The starting design was a 69-residue minibinder that laid two helices against a largely helical face of its target, a bacterial anti-sigma factor antagonist.

Target sequence: MNFDVTEERGVILIILNGEMVGGPDATALSEKLHDLITDNKKKIMLDMSEVRWMNSSGLGILIGALNTIRKADGNLKLFGLTDKPRHLLKITQLDKVFDICQTKEEAIDQFV

Starting binder sequence: GDEKDKLIDAVQKLFKDFQKLENKITREFEEAIENGDEEEVERAYEEAFEREEDFLKAIRALVDAFNNQ

Backbone model:
């Protein structure tokens, strides 16, 4: 997994690419989130539309991100969930814990 | 707010506990491969799947208990 970071209307967009299966993915994303928080960038949305596979370790990456951002009084939104990530969030009921939007525009509108 | 943060912390703790268990199973798997023990390789593989399923159920149960209090 890799990711690209942009900013749109005061909201940080992190575009995830590849499979969320743990390992170096968690370290790289965690380090980026801490950098963003240090720069006071606390409105963050994850685009998951190119993440077609995720396992339980990938779910841990999302929980870690959510915890890190919320402890800094930030907000995290997800959008673009594909079938496998959506399934994992549903069966764990973490879909009720994450703030999930249908589109990027919906996520941005809820921040601004 | 504070209650949701407590839930998220608890879920992350479950994930960390699962990582410790997963690491142990991985070491057993690697050891079985080194020893050429095909039966133990298969057993470790099955254990890994079962433990992951148990972990996902534990998260669900924790979230359910929190939401139904």
């Amino acid at each position: 997994m890799n990711f690209d970071v942009t900013e749109e209307r005061g909201v940080i967009l992190i575009i995830l690419n590849g499979e969320m299966v743990g390992g170096p993915d968690a370290t790289a994303l965690s380090e980026k989130l801490h950098d963003l928080i240090t720069d006071n960038k606390k409105k963050i949305m994850l685009d998951m539309s190119e993440v077609r596979w995720m396992n339980s370790s990938g779910l841990g990456i999302l929980i870690g991100a959510l915890n890190t951002i919320r402890k800094a009084d930030g907000n995290l939104k997800l959008f673009g969930l594909t079938d496998k990530p959506r399934h994992l969030l549903k069966i764990t009921q973490l879909d009720k814990v994450f703030d999930i939007c249908q589109t990027k525009e919906e996520a941005i509108d809820q921040f601004v | 707010g504070d209650e949701k943060d407590k839930l998220i912390d608890a879920v992350q703790k479950l994930f960390k506990d699962f990582q410790k268990l997963e690491n142990k199973i991985t070491r057993e798997f690697e050891e079985a491969i080194e020893n050429g023990d095909e039966e133990e390789v298969e057993r470790a593989y099955e254990e890994a799947f079962e433990r992951e399923e148990d972990f996902l159920k534990a998260i669900r149960a924790l979230v359910d208990a929190f939401n139904n209090q």

On the binder's first helix, I8, V11 and F15 covered a target surface that included G60, I63, L66 and V97, while D5 and D9 formed salt bridges with the target's R70 and K71. The second helix set L56, I59, R60 and V63 against the target's I91 to L94 stretch. All structures and effects on binding described here are a model's predictions, plausible but never measured. Each trial altered the best binder so far, called the template, and was compared with it.

The first trial, Q12N, shortened a first-helix glutamine that touched the target's I63 and N67 and hydrogen-bonded to the latter. The score was about the same. Asparagine kept both neighbours but lost the bond, suggesting that it contributed little.

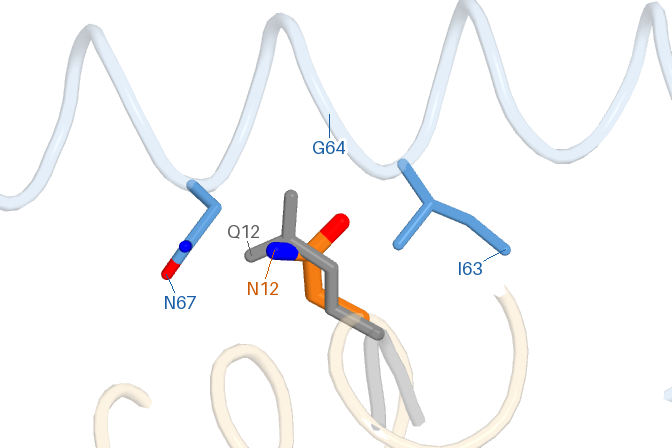
Q12N beside the target's I63, G64 and N67, with the old side chain gray, the new one orange and target residues blue. Only one of the repeated predictions is pictured each time, with dashes for its possible hydrogen bonds; the discussion ignores those that don't recur across predictions.

Trial 2 made N67R on the binder's second helix, where asparagine only grazed the target's Q93 and K96. This too left the score essentially level. Arginine lay against target K96, but the nearness of two positive charges may have cancelled any benefit.

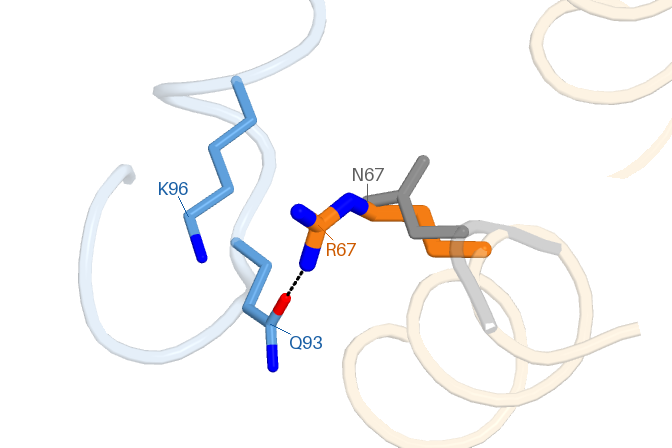
The binder's N67R near the target's Q93 and K96.

Trial 3 combined F15W, N35A and I59V. F15 had rested on the target's S57 and G60, I59 on its T92 and L94, and N35 had no lasting partner. The variant was neither superior nor inferior by the score. Tryptophan still covered target G60 and valine kept both of isoleucine's partners, so the hydrophobic packing seemed largely preserved.

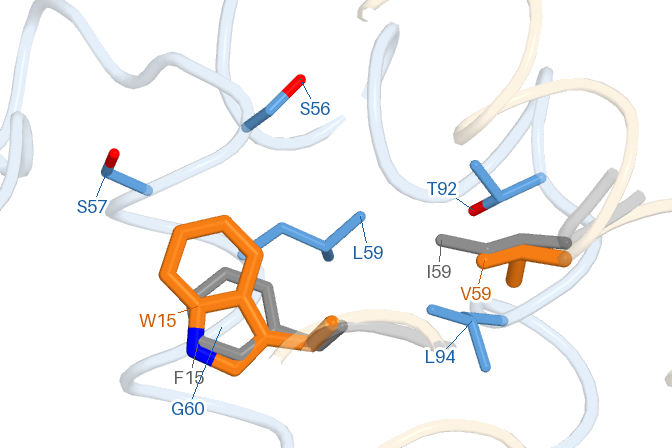
F15W and I59V with the target's S57, G60, T92 and L94.

In trial 4, D5Q and D9Y replaced the aspartates paired with the target's R70 and K71, and F55V shrank a residue touching its S56. The result was inferior by the score. Glutamine hydrogen-bonded to target N67 and R70, tyrosine found no regular partner, and valine still met S56. Losing both salt bridges was a plausible cause, although the three substitutions could not be separated.

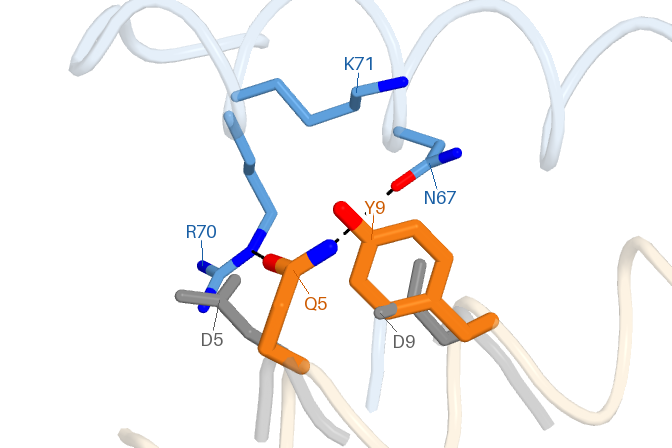
D5Q and D9Y facing the target's N67, R70 and K71.

Trial 5 tested E22D, at a first-helix glutamate that just reached the target's S57. By the score, it was inferior. Aspartate made no persistent contact, but so faint a loss hardly explained the outcome.

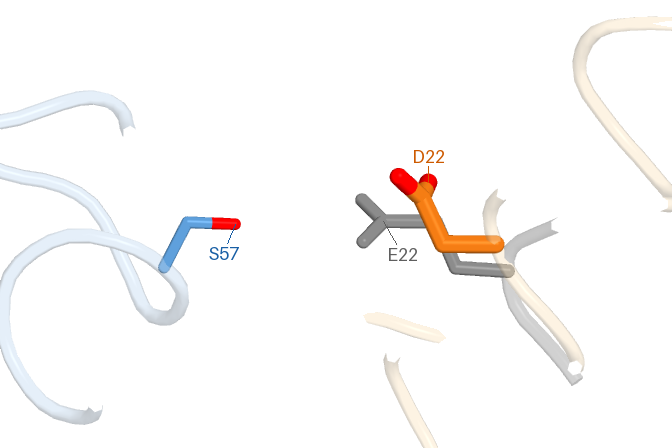
E22D near the target's S57.

I59F, in trial 6, put an aromatic ring where isoleucine had nestled against the target's T92 and L94. It proved far inferior by the score. Phenylalanine touched only T92, and elsewhere the binder's T26 gained contacts while its E52 stopped packing against target S56. The ring was probably too bulky and shifted the binder.

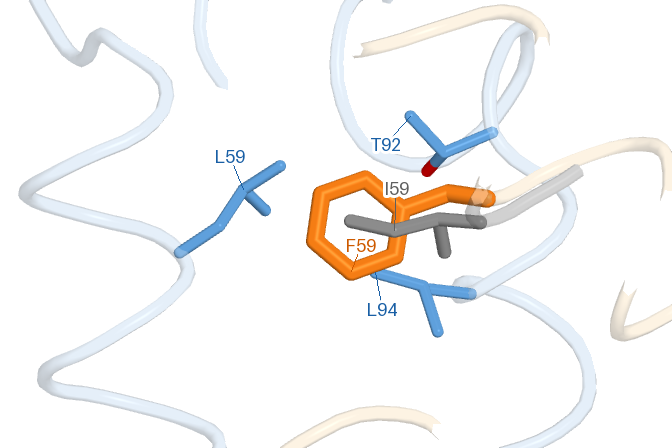
I59F among the target's L59, T92 and L94.

Trial 7 replaced the glutamate at the edge of target S57 with a hydrophobic residue, E22L. The score hardly moved. Leucine brushed S57 just as lightly, so the negative charge appeared dispensable.

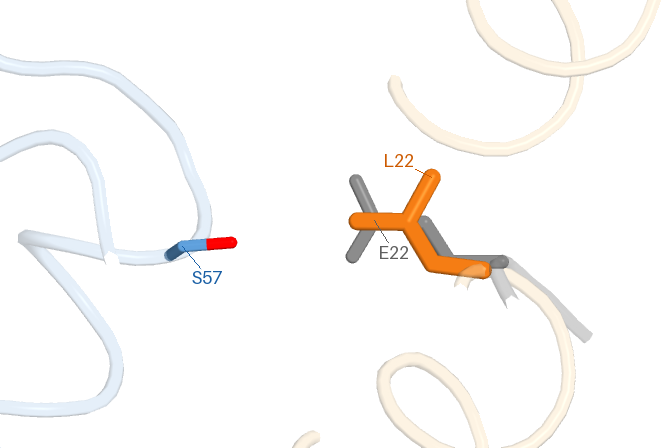
E22L next to the target's S57.

Trial 8 exchanged the isoleucine on target T92 and L94 for its isomer, I59L, which was inferior by the score. Leucine missed L94, and the binder's R60 came away from T92. Since the volume was unchanged, shape was the likely issue: isoleucine and valine branch at the beta carbon, close to the backbone, whereas leucine branches further out.

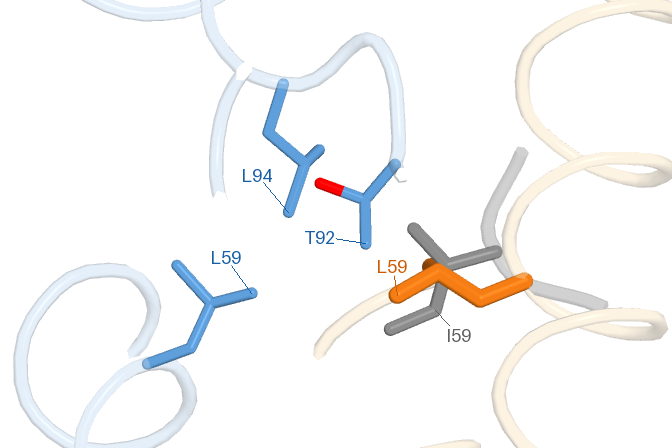
I59L with the target's L59, T92 and L94.

Trial 9 joined L7E, Q12N and F15Y on the first helix. L7 had skimmed the target's V97, Q12 had met its I63 and N67, and F15 its S57 and G60. This design was far inferior by the score, and the model could not place it reliably. Q12N had been harmless alone, so suspicion fell on the new charge near a hydrophobic patch or the added hydroxyl on a packed ring.

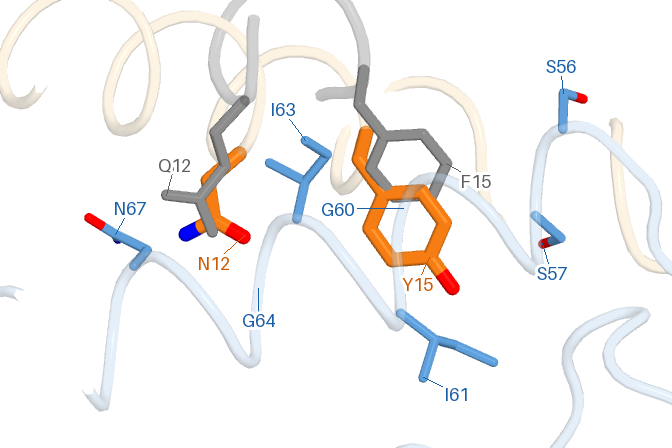
F15Y and Q12N by the target's S57, G60, I63 and N67.

Trial 10 brought together G1Y, Q12R and F15M. The terminal glycine had lain at the fringe of target R70, Q12 against target I63 and N67, and F15 over target S57 and G60. The combination came out inferior by the score. Tyrosine made no stable contact, arginine kept glutamine's neighbours but approached the positive target K71, and methionine touched the target's L59, G60 and I63. Charge repulsion or the missing ring could each have contributed.

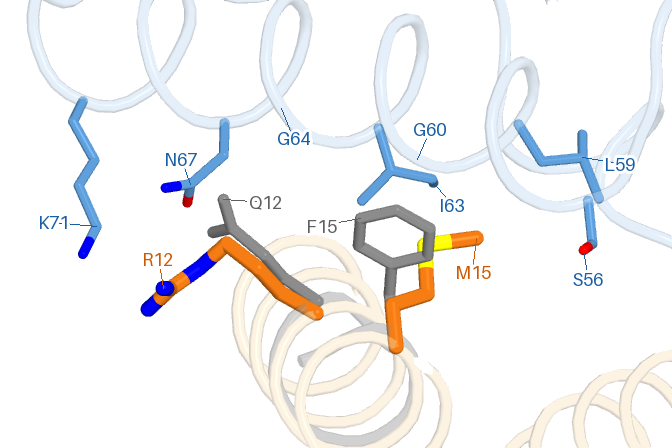
F15M and Q12R with the target's L59, G60, I63, N67 and K71.

In trial 11, G1Y and L7V altered light contacts with the target's R70 and V97, while I59N replaced the side chain on its T92 and L94. The score marked this as far inferior, and no trustworthy binding arrangement emerged. An amide is costly to bury against leucine, which made I59N a reasonable, though unproven, suspect.

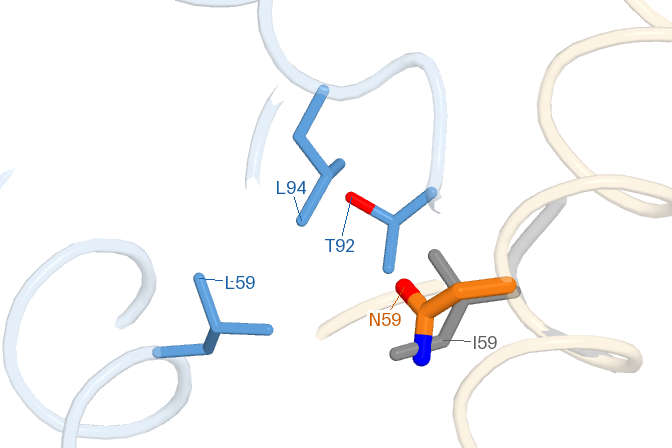
I59N near the target's L59, T92 and L94.

Trial 12 comprised L7Y, I59T and D64N, at residues that had respectively grazed target V97, sat on target T92 and L94, and hydrogen-bonded to target Q93. It was also far inferior by the score, with its position on the target uncertain. Threonine has valine's shape but carries a hydroxyl, so polarity may have been the problem. However, all three designs that had failed to settle also changed L7.

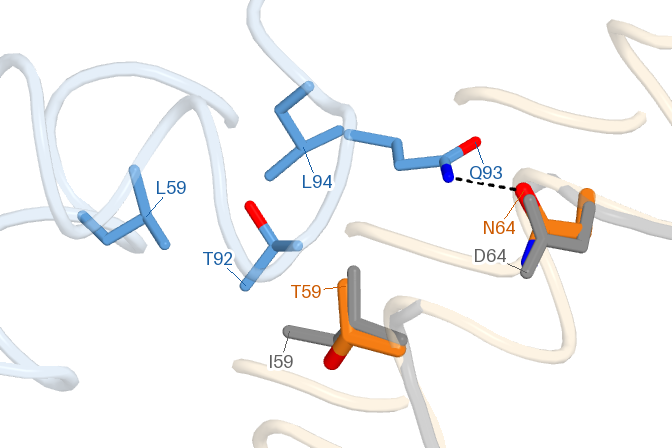
I59T and D64N with the target's L59, T92, Q93 and L94.

Trial 13 combined Q12N, F15W and N67R. The old residues had contacted the target's I63 and N67, its S57 and G60, and, faintly, its Q93 and K96. The design was superior by the score and became the template. Asparagine touched only target N67, tryptophan covered target S57 and G60 and hydrogen-bonded to the G60 backbone, and arginine bonded to target Q93 while lying along K96. The binder's V63 also reached target V97. Each substitution had appeared in a neutral trial, so the gain probably depended on their combination; perhaps the shorter residue 12 let tryptophan settle differently one turn away.

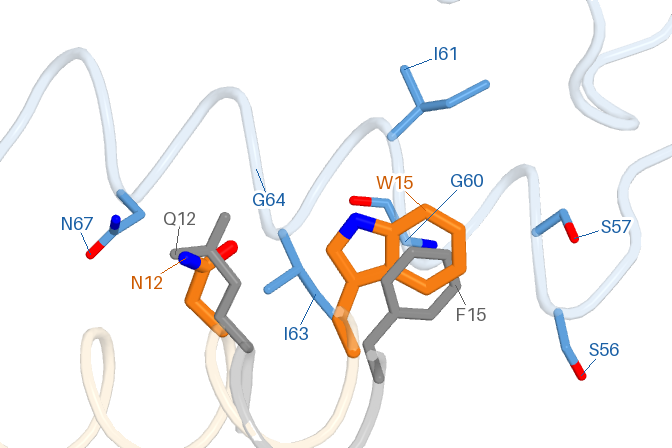
F15W and Q12N against the target's S57, G60, I63 and N67.

Trial 14, V11L, enlarged a first-helix valine that in this template touched the target's I63. Superior by the score, it was carried forward. Leucine packed against target L94 instead, while the binder's I8 lost contact with target V97. The longer side chain presumably filled the hydrophobic space beside L94 better.

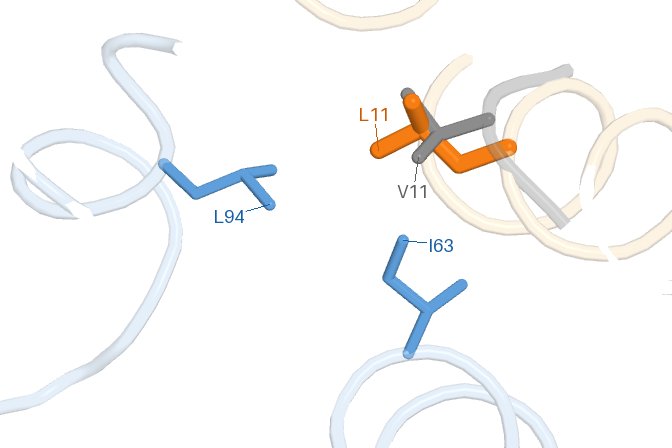
V11L with the target's I63 and L94.

Trial 15 made I8Q, E52L and D64N. I8 had lain against the target's L66 and N67, while E52 and D64 had hydrogen-bonded to its S56 and Q93. The outcome was far inferior by the score, leaving no dependable model of the complex. Making the packed I8 polar was one likely cause, though leucine beside the polar S56 could also have hurt.

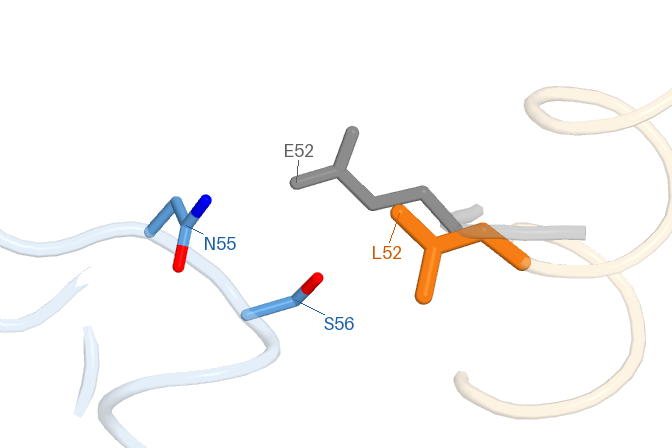
E52L by the target's N55 and S56, with the variant laid onto the earlier design's pose.

Trial 16 introduced F29L, E52S and D64V. F29 had no regular target partner, and the two acids supplied the hydrogen bonds to target S56 and Q93. This variant was superior by the score and took over as the template. Leucine stayed clear of the target, and serine and valine only brushed the old partners, but the binder's F18 now reached target S56 and its F55 target G60. Shedding two carboxylates, which are costly to strip of water, may have allowed closer aromatic packing, though no single substitution could be credited.

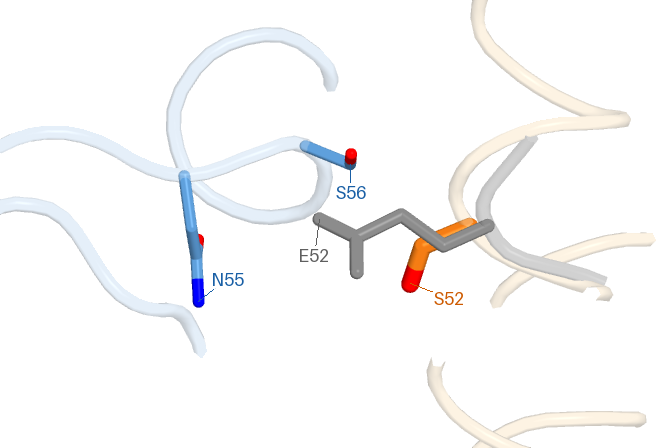
E52S beside the target's N55 and S56.

Trial 17 tried I59V alone, where isoleucine now touched the target's I63, T92 and L94. The score showed no real difference, and the template stood. Valine gave up I63 but held T92 and L94, consistent with a site that suits compact, nonpolar, beta-branched residues.

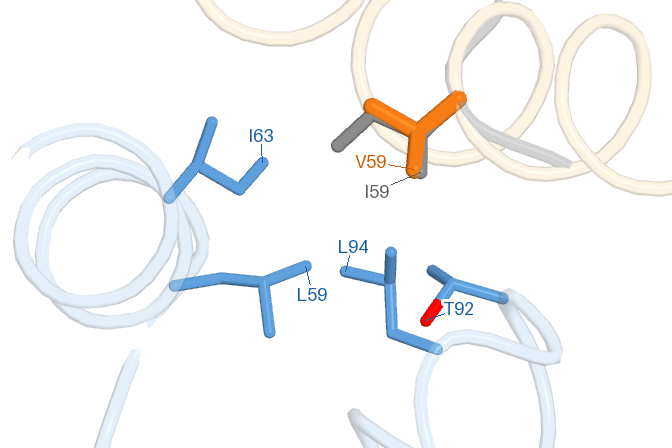
I59V among the target's L59, I63, T92 and L94.

Trial 18 repeated E22D, with the glutamate now hydrogen-bonded to the target's S57. The two designs were about even by the score, so glutamate stayed. Aspartate made only glancing contact with S57, implying that the bond mattered little. The contacts did not explain why this substitution had done harm earlier.

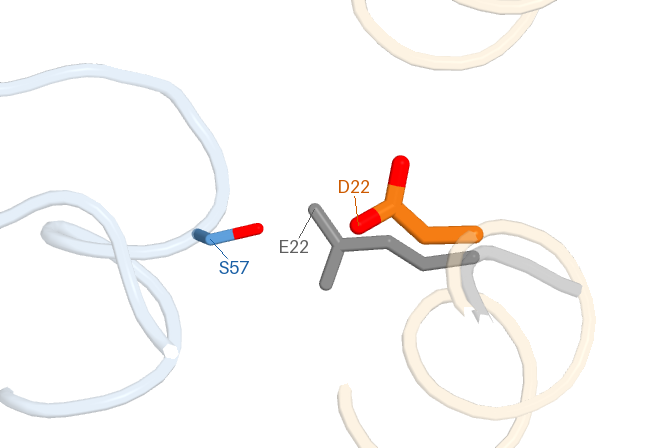
E22D with the target's S57.

The best design was that of trial 16, carrying V11L, Q12N, F15W, F29L, E52S, D64V and N67R. It was far superior to the start by the score, and its interface was predicted with confidence.

Final binder sequence: GDEKDKLIDALNKLWKDFQKLENKITRELEEAIENGDEEEVERAYEEAFERSEDFLKAIRALVVAFRNQ

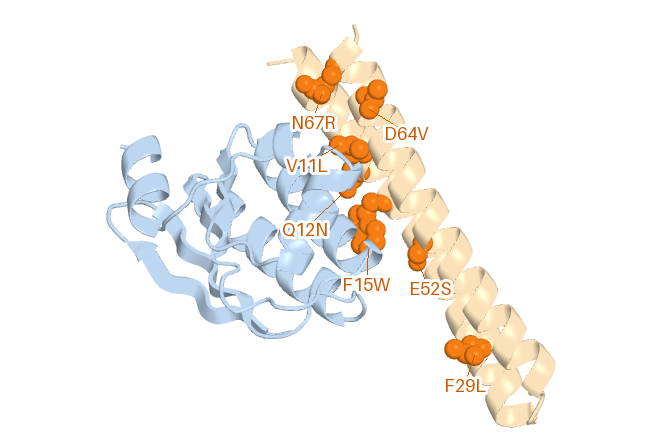
The final complex, with the target pale blue, the binder pale orange and the side chains that differ from the start as orange spheres.

The predictions favored a hydrophobic centre of closely fitted shape. Against the target's T92 and L94, binder position 59 did best with isoleucine or valine, and position 11 preferred leucine to valine. Over the target's G60, where the lack of a side chain leaves room for a ring, tryptophan at binder position 15 was favored in company with N12 and R67. The best design also kept the binder's I8 on target L66, F18 and F55 by target S56, R60 bonded to the target's I91 backbone, and D5 and D9 opposite target R70 and K71. Acids were unnecessary at binder positions 52 and 64.

The predictions argued most directly against leucine or phenylalanine at binder position 59. On the weaker evidence of combined substitutions, they also discouraged polar residues at binder positions 8 and 59, replacing its L7, putting arginine near the target's K71, and giving up both salt bridges.